A helical protein surface that mixes hydrocarbon with positive charge poses a double problem: a partner must shield the nonpolar side chains from water without stranding the charged ones beside them. The plasmid stabilization system protein from Alphaproteobacteria presented such a surface to a nanobody (VHH) in this ranked series of variants. All structures were computed, and each mutation's effect was judged from the predicted interface, not measured.

Target sequence: MRRAKVVYRPEALGDLRQIYLDIADMSKSNVTANRFVKRIMARCRKIGDAPNGGRPRDDLSPGLRIVPFEHSAVIAYHVTEAVEIVNIFYGGRNYEALFRVGDDQ

Starting nanobody: EVQLVESGGGVVQPGGSLRLSCAASGFTFSSYDMSWVRQAPGKGPEWVSSIFGFNDFTLYADSVKGRFTISRDNSKNTLYLQMNSLRPEDTALYYCAKENNDTGDADYSSQGTLVTVSS

A model of the two together, with the target as the first chain:
């Protein structure tokens, strides 16, 4: 059985670092922030078990899929030869606007 | 089965450097998140740093950021912690831990190596 390889765009790694900083600040705990990021990355790895399991959002970007995480984050990814994590949005952000901004001009 | 053996501890003066090593066996080293944890005398465990599998993404506690560097050499199944600009408050038992990739909790830990920073 082949698990699809999971790779991260630089933007997604930046999102993870910002999520770490935000949670560390809100919780006053580096441990809490680290554990949350680890759980997000664990969920990302599981996408490789079933790459087509996420909800299609071709309306936002061709080939985009999303997976919610713990009601607090959304993992956005594409499937090519690998699962490519595009962004990770946290805190109820209106992440859909980011895709529309890219379309405007 | 899973074994983690650390080394590199010792006594060092403030401002000095040490490099800790953690030799791993019994699992596919490159695929697992790894962490360093320390426990100062009379205190509870304090997470220091993590390095993630497959992409080597790293995170640091505020107390060590900019001074400590976590790294790994997958060809040697060895995790490292480079500790620079050491301070007396870094004195602790340091141990490495293998993470459970599904939960993010440590499931195996080494026994630890003592680092003492004193003049």
């Amino acid at each position: 059985m082949r698990r699809a390889k999971v790779v991260y765009r630089p933007e997604a790694l930046g999102d993870l670092r910002q999520i770490y900083l935000d949670i560390a600040d809100m919780s006053k705990s580096n441990v809490t922030a680290n554990r949350f990021v680890k759980r997000i990355m664990a969920r990302c790895r599981k996408i490789g078990d079933a790459p087509n399991g996420g909800r299609p959002r071709d309306d936002l970007s061709p080939g985009l899929r999303i997976v919610p995480f713990e009601h607090s984050a959304v993992i956005a990814y594409h499937v090519t030869e690998a699962v490519e994590i595009v962004n990770i949005f946290y805190g109820g952000r209106n992440y859909e606007a980011l895709f529309r901004v890219g379309d405007d001009q | 089965e899973v074994q983690l053996v650390e080394s590199g501890g010792g006594v060092v003066q403030p401002g000095g450097s040490l490099r800790l090593s953690c030799a791993a066996s019994g699992f596919t080293f490159s695929s697992y998140d790894m962490s360093w944890v320390r426990q100062a005398p009379g205190k509870g465990p304090e997470w220091v740093s993590s390095i993630f599998g497959f992409n080597d993404f790293t995170l640091y506690a505020d107390s060590v950021k900019g001074r400590f560097t976590i790294s790994r050499d997958n060809s040697k199944n060895t995790l490292y912690l480079q500790m620079n600009s050491l301070r007396p408050e870094d004195t602790a038992l340091y141990y490495c831990a293998k993470e459970n990739n599904d939960t993010g909790d440590a499931d195996y830990s080494s026994q630890g190596t003592l680092v003492t920073v004193s003049s």

Residues are numbered sequentially along each chain, not by an antibody scheme. In the starting model, nanobody W47, F52, F57 and L59 lay against the target's helices, while nanobody D33 and E99 formed salt bridges with target R45 and K38, respectively. Each step was made on, and compared with, the best design so far, called the template.

The first step paired F57→L, in the nanobody's second binding loop (CDR2), with D102→E in CDR3, and was predicted to be severely damaging. F57 had rested on target L13, L16 and R17, whereas D102 had only grazed target A42. The variant could not be placed with confidence. Loss of the broad aromatic ring seemed the likelier cause, but the two mutations were not separated.

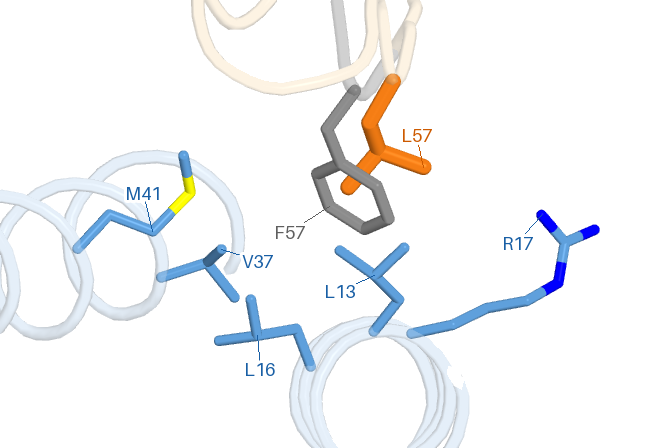
F57→L beside target L13, L16, R17, V37 and M41, with the old side chain in gray, the new one in orange and target residues in blue. Each close-up shows one of several predicted models, with close polar atoms joined by dashes; only those that persist from model to model count as bonds in the text.

F52→Y, in CDR2, ranked higher and became the template. The phenylalanine had lain against target K38 and M41, and the tyrosine kept only M41. Elsewhere, nanobody N55 met target L13, and nanobody D102 formed a salt bridge with target R3. The benefit may therefore have come from an adjusted fit, since the added hydroxyl had no evident partner in this model.

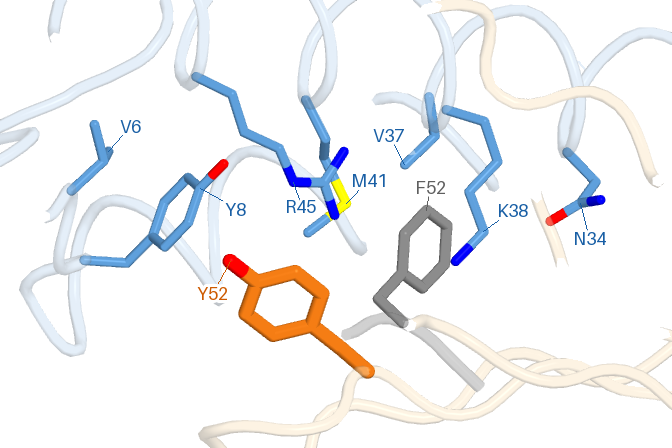
F52→Y among target residues including N34, V37, K38, M41 and R45.

G104→R, in CDR3, was predicted to be very harmful. The glycine had just brushed target K38, and with arginine no reliable binding arrangement emerged. A long cationic side chain probably suited this spot poorly, both for its bulk and for its nearness to the target's own positive charges.

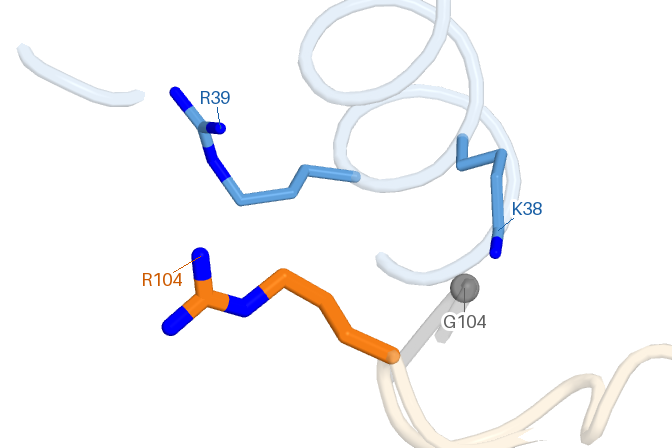
G104→R beside target K38 and R39.

The CDR1 mutation Y32→K ranked far lower. Neither residue made a lasting contact with the target, although the salt bridge from nanobody D102 to target R3 disappeared. The contacts did not explain so large an effect; the tyrosine may have supported the nanobody's own loops.

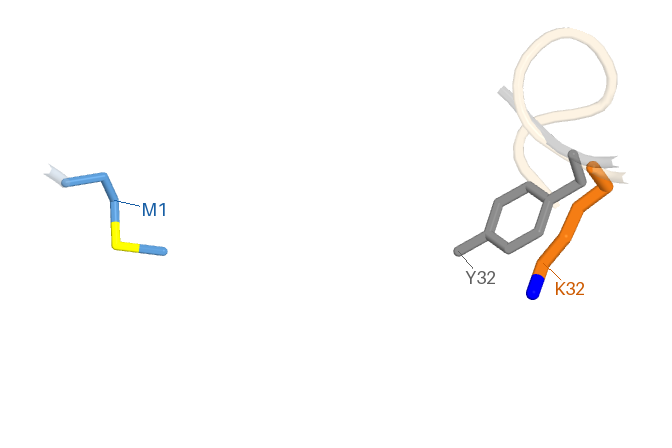
Y32→K shown with target M1.

The next step combined T58→D and L59→S, on the strand leaving CDR2, and was predicted to be highly damaging. T58 had used its backbone to hydrogen-bond with target R17, and L59 had nestled against target Y20 and V37. The variant's position on the target was uncertain. Serine cannot replace leucine's nonpolar surface, and aspartate favors a strand less than threonine does, so either mutation could have contributed.

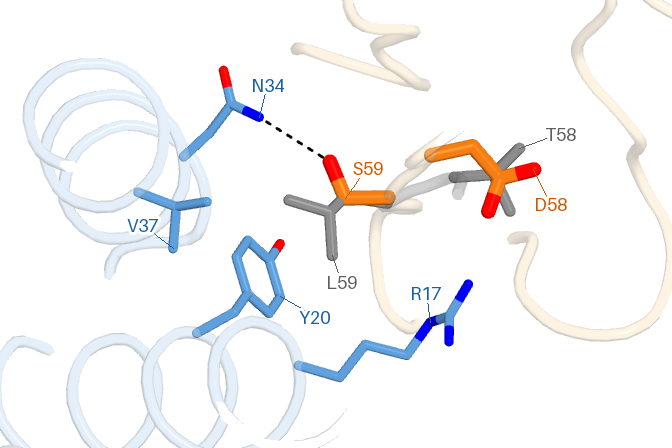
T58→D and L59→S near target R17, Y20, N34 and V37.

Together, G53→S and F54→D in CDR2 were predicted to be advantageous, and both were carried forward. In the template, neither old residue had held a steady contact. S53 now lightly touched target R45, while D54 formed a salt bridge with that arginine and lay against target Y8 and M41. Nanobody L59 also regained contact with target N34, although the bridge from D102 to target R3 was lost. Placing a carboxylate beside an arginine offered a plausible explanation, but the credit belonged to the pair.

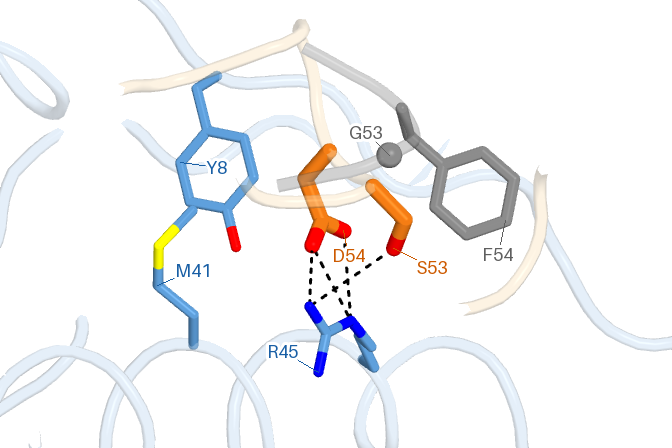
G53→S and F54→D by target Y8, M41 and R45, with the old nanobody superimposed on the new pose.

With L59→F, the design ranked far below the template. Leucine had fitted against target Y20, N34 and V37, whereas phenylalanine yielded no trustworthy model of the complex. Hydrophobicity alone was apparently insufficient here, and a rigid, flat ring may have been unable to occupy the space that suited a branched chain.

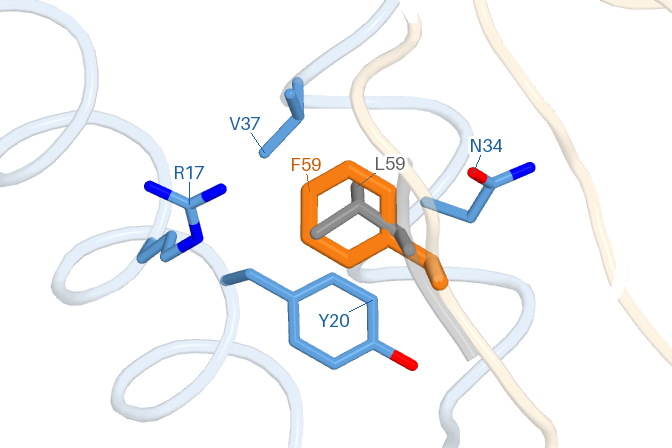
L59→F with target R17, Y20, N34 and V37.

Y52→N was predicted to be helpful and entered the template. By this stage the tyrosine had been hydrogen-bonded to the backbone and side chain of target N34 and had leaned on target K38 and M41. Asparagine scarcely reached M41, and nanobody D54 lost its contacts with target Y8, M41 and R45. In exchange, nanobody F57 extended onto target V37, and D102 recovered its salt bridge with target R3. The smaller residue may have let F57 settle more fully against the helices, a reminder that a well-connected side chain can still hinder its neighbors.

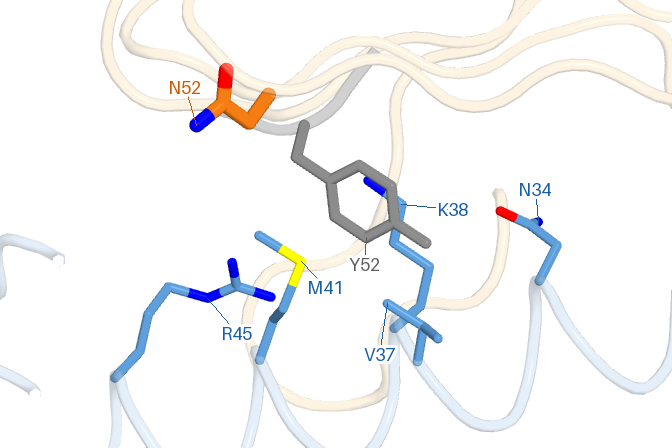
Y52→N facing target N34, V37, K38, M41 and R45.

The prediction for L59→G was strongly damaging. Glycine removed the side chain that had covered target Y20 and V37, and the nanobody no longer found a well-defined place on the target. Taken with the phenylalanine variant, this suggested a need for nonpolar bulk of about leucine's size and shape.

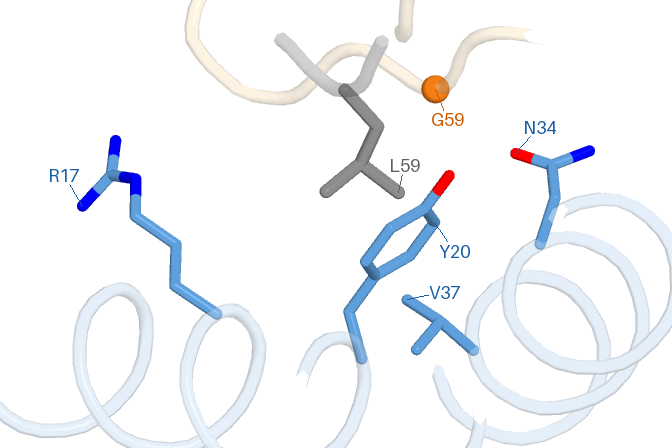
L59→G opposite target R17, Y20, N34 and V37.

G104→L ranked lower. Where glycine had skimmed target K38 and A42, leucine pressed against target R39. Target K38 gained a hydrogen bond from nanobody S50 but lost a salt bridge that nanobody D33 made in the template. Because both leucine and arginine fared worse than glycine, charge could not be the whole explanation. The loop probably needed glycine's small size or backbone freedom.

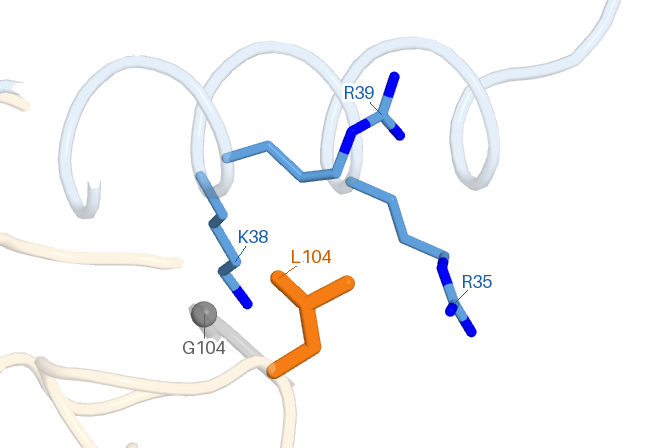
G104→L alongside target R35, K38 and R39.

F57→V was predicted to be markedly harmful. The ring had spanned target L13, L16, R17, V37 and M41; valine kept L13 and M41 and reached target Y8. Nanobody L59 also came away from target Y20 and V37, while W47 traded its packing against target N30 for hydrogen bonds to target N30 and N34. Shrinking this side chain thus appeared to unsettle the wider hydrophobic patch, and the new polar contacts did not compensate.

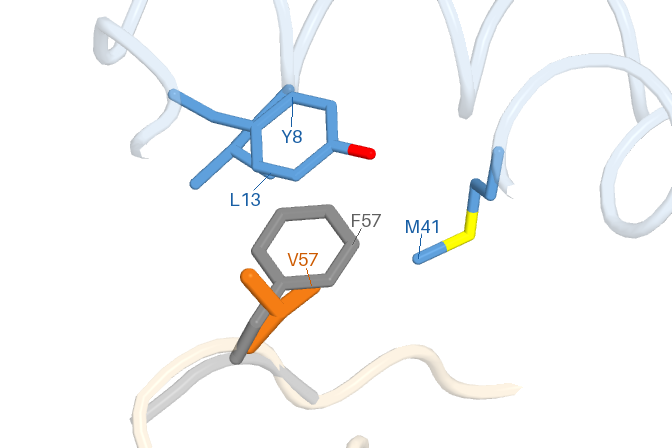
F57→V by target Y8, L13 and M41, with the old nanobody superimposed on the new pose.

In CDR3, N100→W ranked much lower. Asparagine had made only glancing contact with target R45, and tryptophan found no consistent partner. A hydrogen bond between nanobody S50 and target N34 was also lost. These small changes left the outcome largely unexplained, though the bulky indole may have distorted the loop.

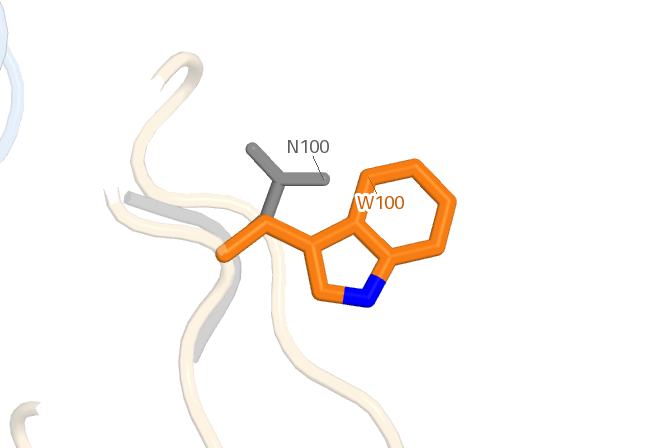
N100→W, with no target residue near enough to be drawn.

D33→S, in CDR1, was predicted to be damaging. The aspartate had formed salt bridges with both target K38 and R45, which serine only just reached. A new hydrogen bond from nanobody N101 to target R45 did not make up the difference, suggesting that a neutral hydroxyl was a poor substitute for a carboxylate between two cations.

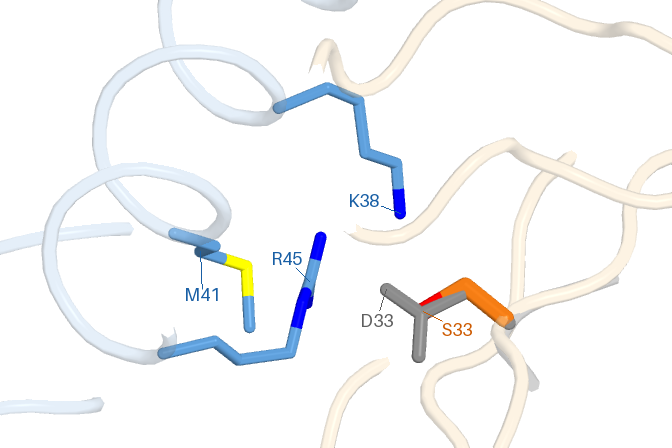
D33→S near target K38, M41 and R45.

The double mutation E99→S and D105→S, in CDR3, ranked far lower. E99 had lain along target K38 and paired with its charge, while D105 had formed a salt bridge with target R35. Without them, the complex could not be modelled confidently. Lost charge complementarity was the natural inference, although the share of each acid remained unknown.

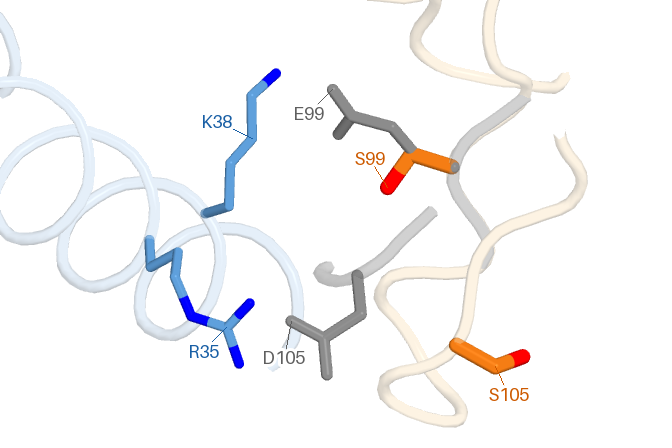
E99→S and D105→S by target R35 and K38, with the variant superimposed on the earlier design's pose.

A106→P, near the end of CDR3, was predicted to be tolerated, ranking about level with the template, and was not carried forward. Neither alanine nor proline engaged the target steadily, and the loop seemed able to accept proline's restricted backbone.

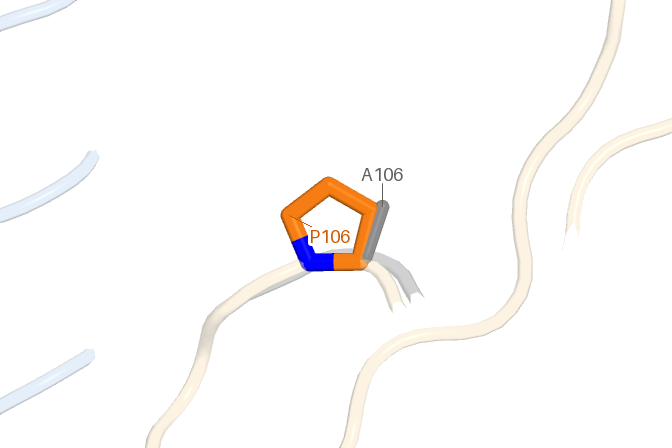
A106→P, with no target residue close enough to appear.

D33→A was predicted to be harmful. Alanine gave up the salt bridges to target K38 and R45 and made no stable contact of its own, and nanobody D62 lost a hydrogen bond to target N30. Nanobody N52, D56 and N101 gained contacts with target M41, L13 and R45, respectively, without offsetting the loss. The agreement with the serine variant pointed to the negative charge as the useful feature at position 33.

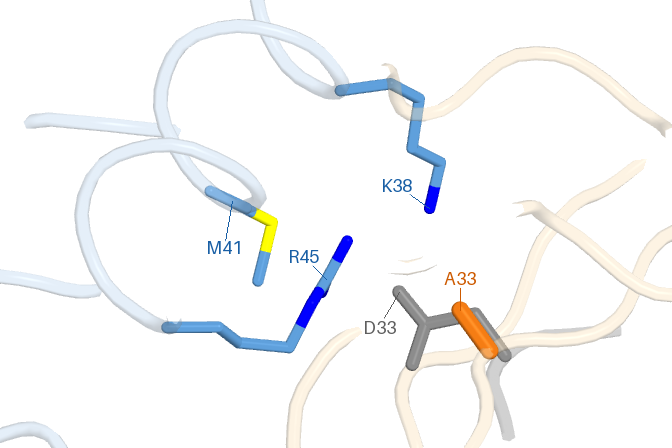
D33→A facing target K38, M41 and R45.

The best design overall carried F52→N (by way of tyrosine), G53→S and F54→D. It ranked far higher than the starting nanobody, and its interface was predicted with confidence.

Final nanobody: EVQLVESGGGVVQPGGSLRLSCAASGFTFSSYDMSWVRQAPGKGPEWVSSINSDNDFTLYADSVKGRFTISRDNSKNTLYLQMNSLRPEDTALYYCAKENNDTGDADYSSQGTLVTVSS

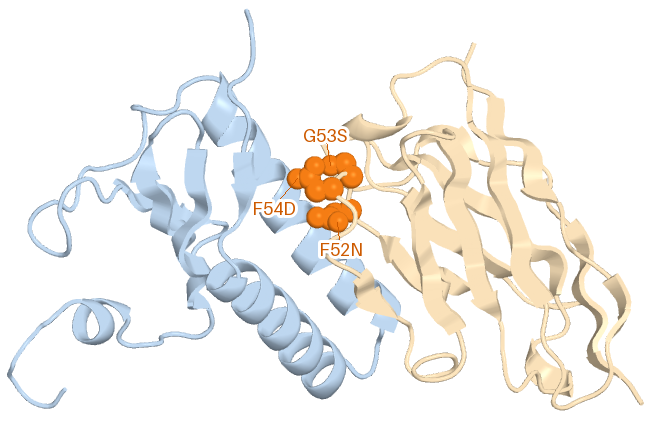
The whole final complex, with the target in pale blue, the nanobody in pale orange and the side chains that differ from the start as orange spheres.

Against this target, the predictions favored a closely fitted hydrophobic patch accompanied by acidic side chains. The patch called for a broad aromatic ring at nanobody position 57, over target L13, L16, R17, V37 and M41, and for leucine at 59, against target Y20 and V37. Nanobody W47, S50, Y60, A61 and D62 extended the interface across target Y20, N30, V31 and N34, although they were never varied. Among the acids, nanobody D33 paired with target K38 and R45, E99 with target K38, D105 with target R35 and D102 with target R3. The evidence was clearest for D33, since E99 and D105 were changed only together and D102 was never neutralized.

The predictions also preferred a compact asparagine to an aromatic ring at nanobody position 52, serine and aspartate as a pair at 53 and 54, and glycine at 104. They argued against shrinking F57, enlarging or removing the side chain of L59, neutralizing the acids that faced the target's basic helix, and placing bulky residues at 100 or 104. They also favored keeping Y32 over lysine, even though it made no steady contact with the target.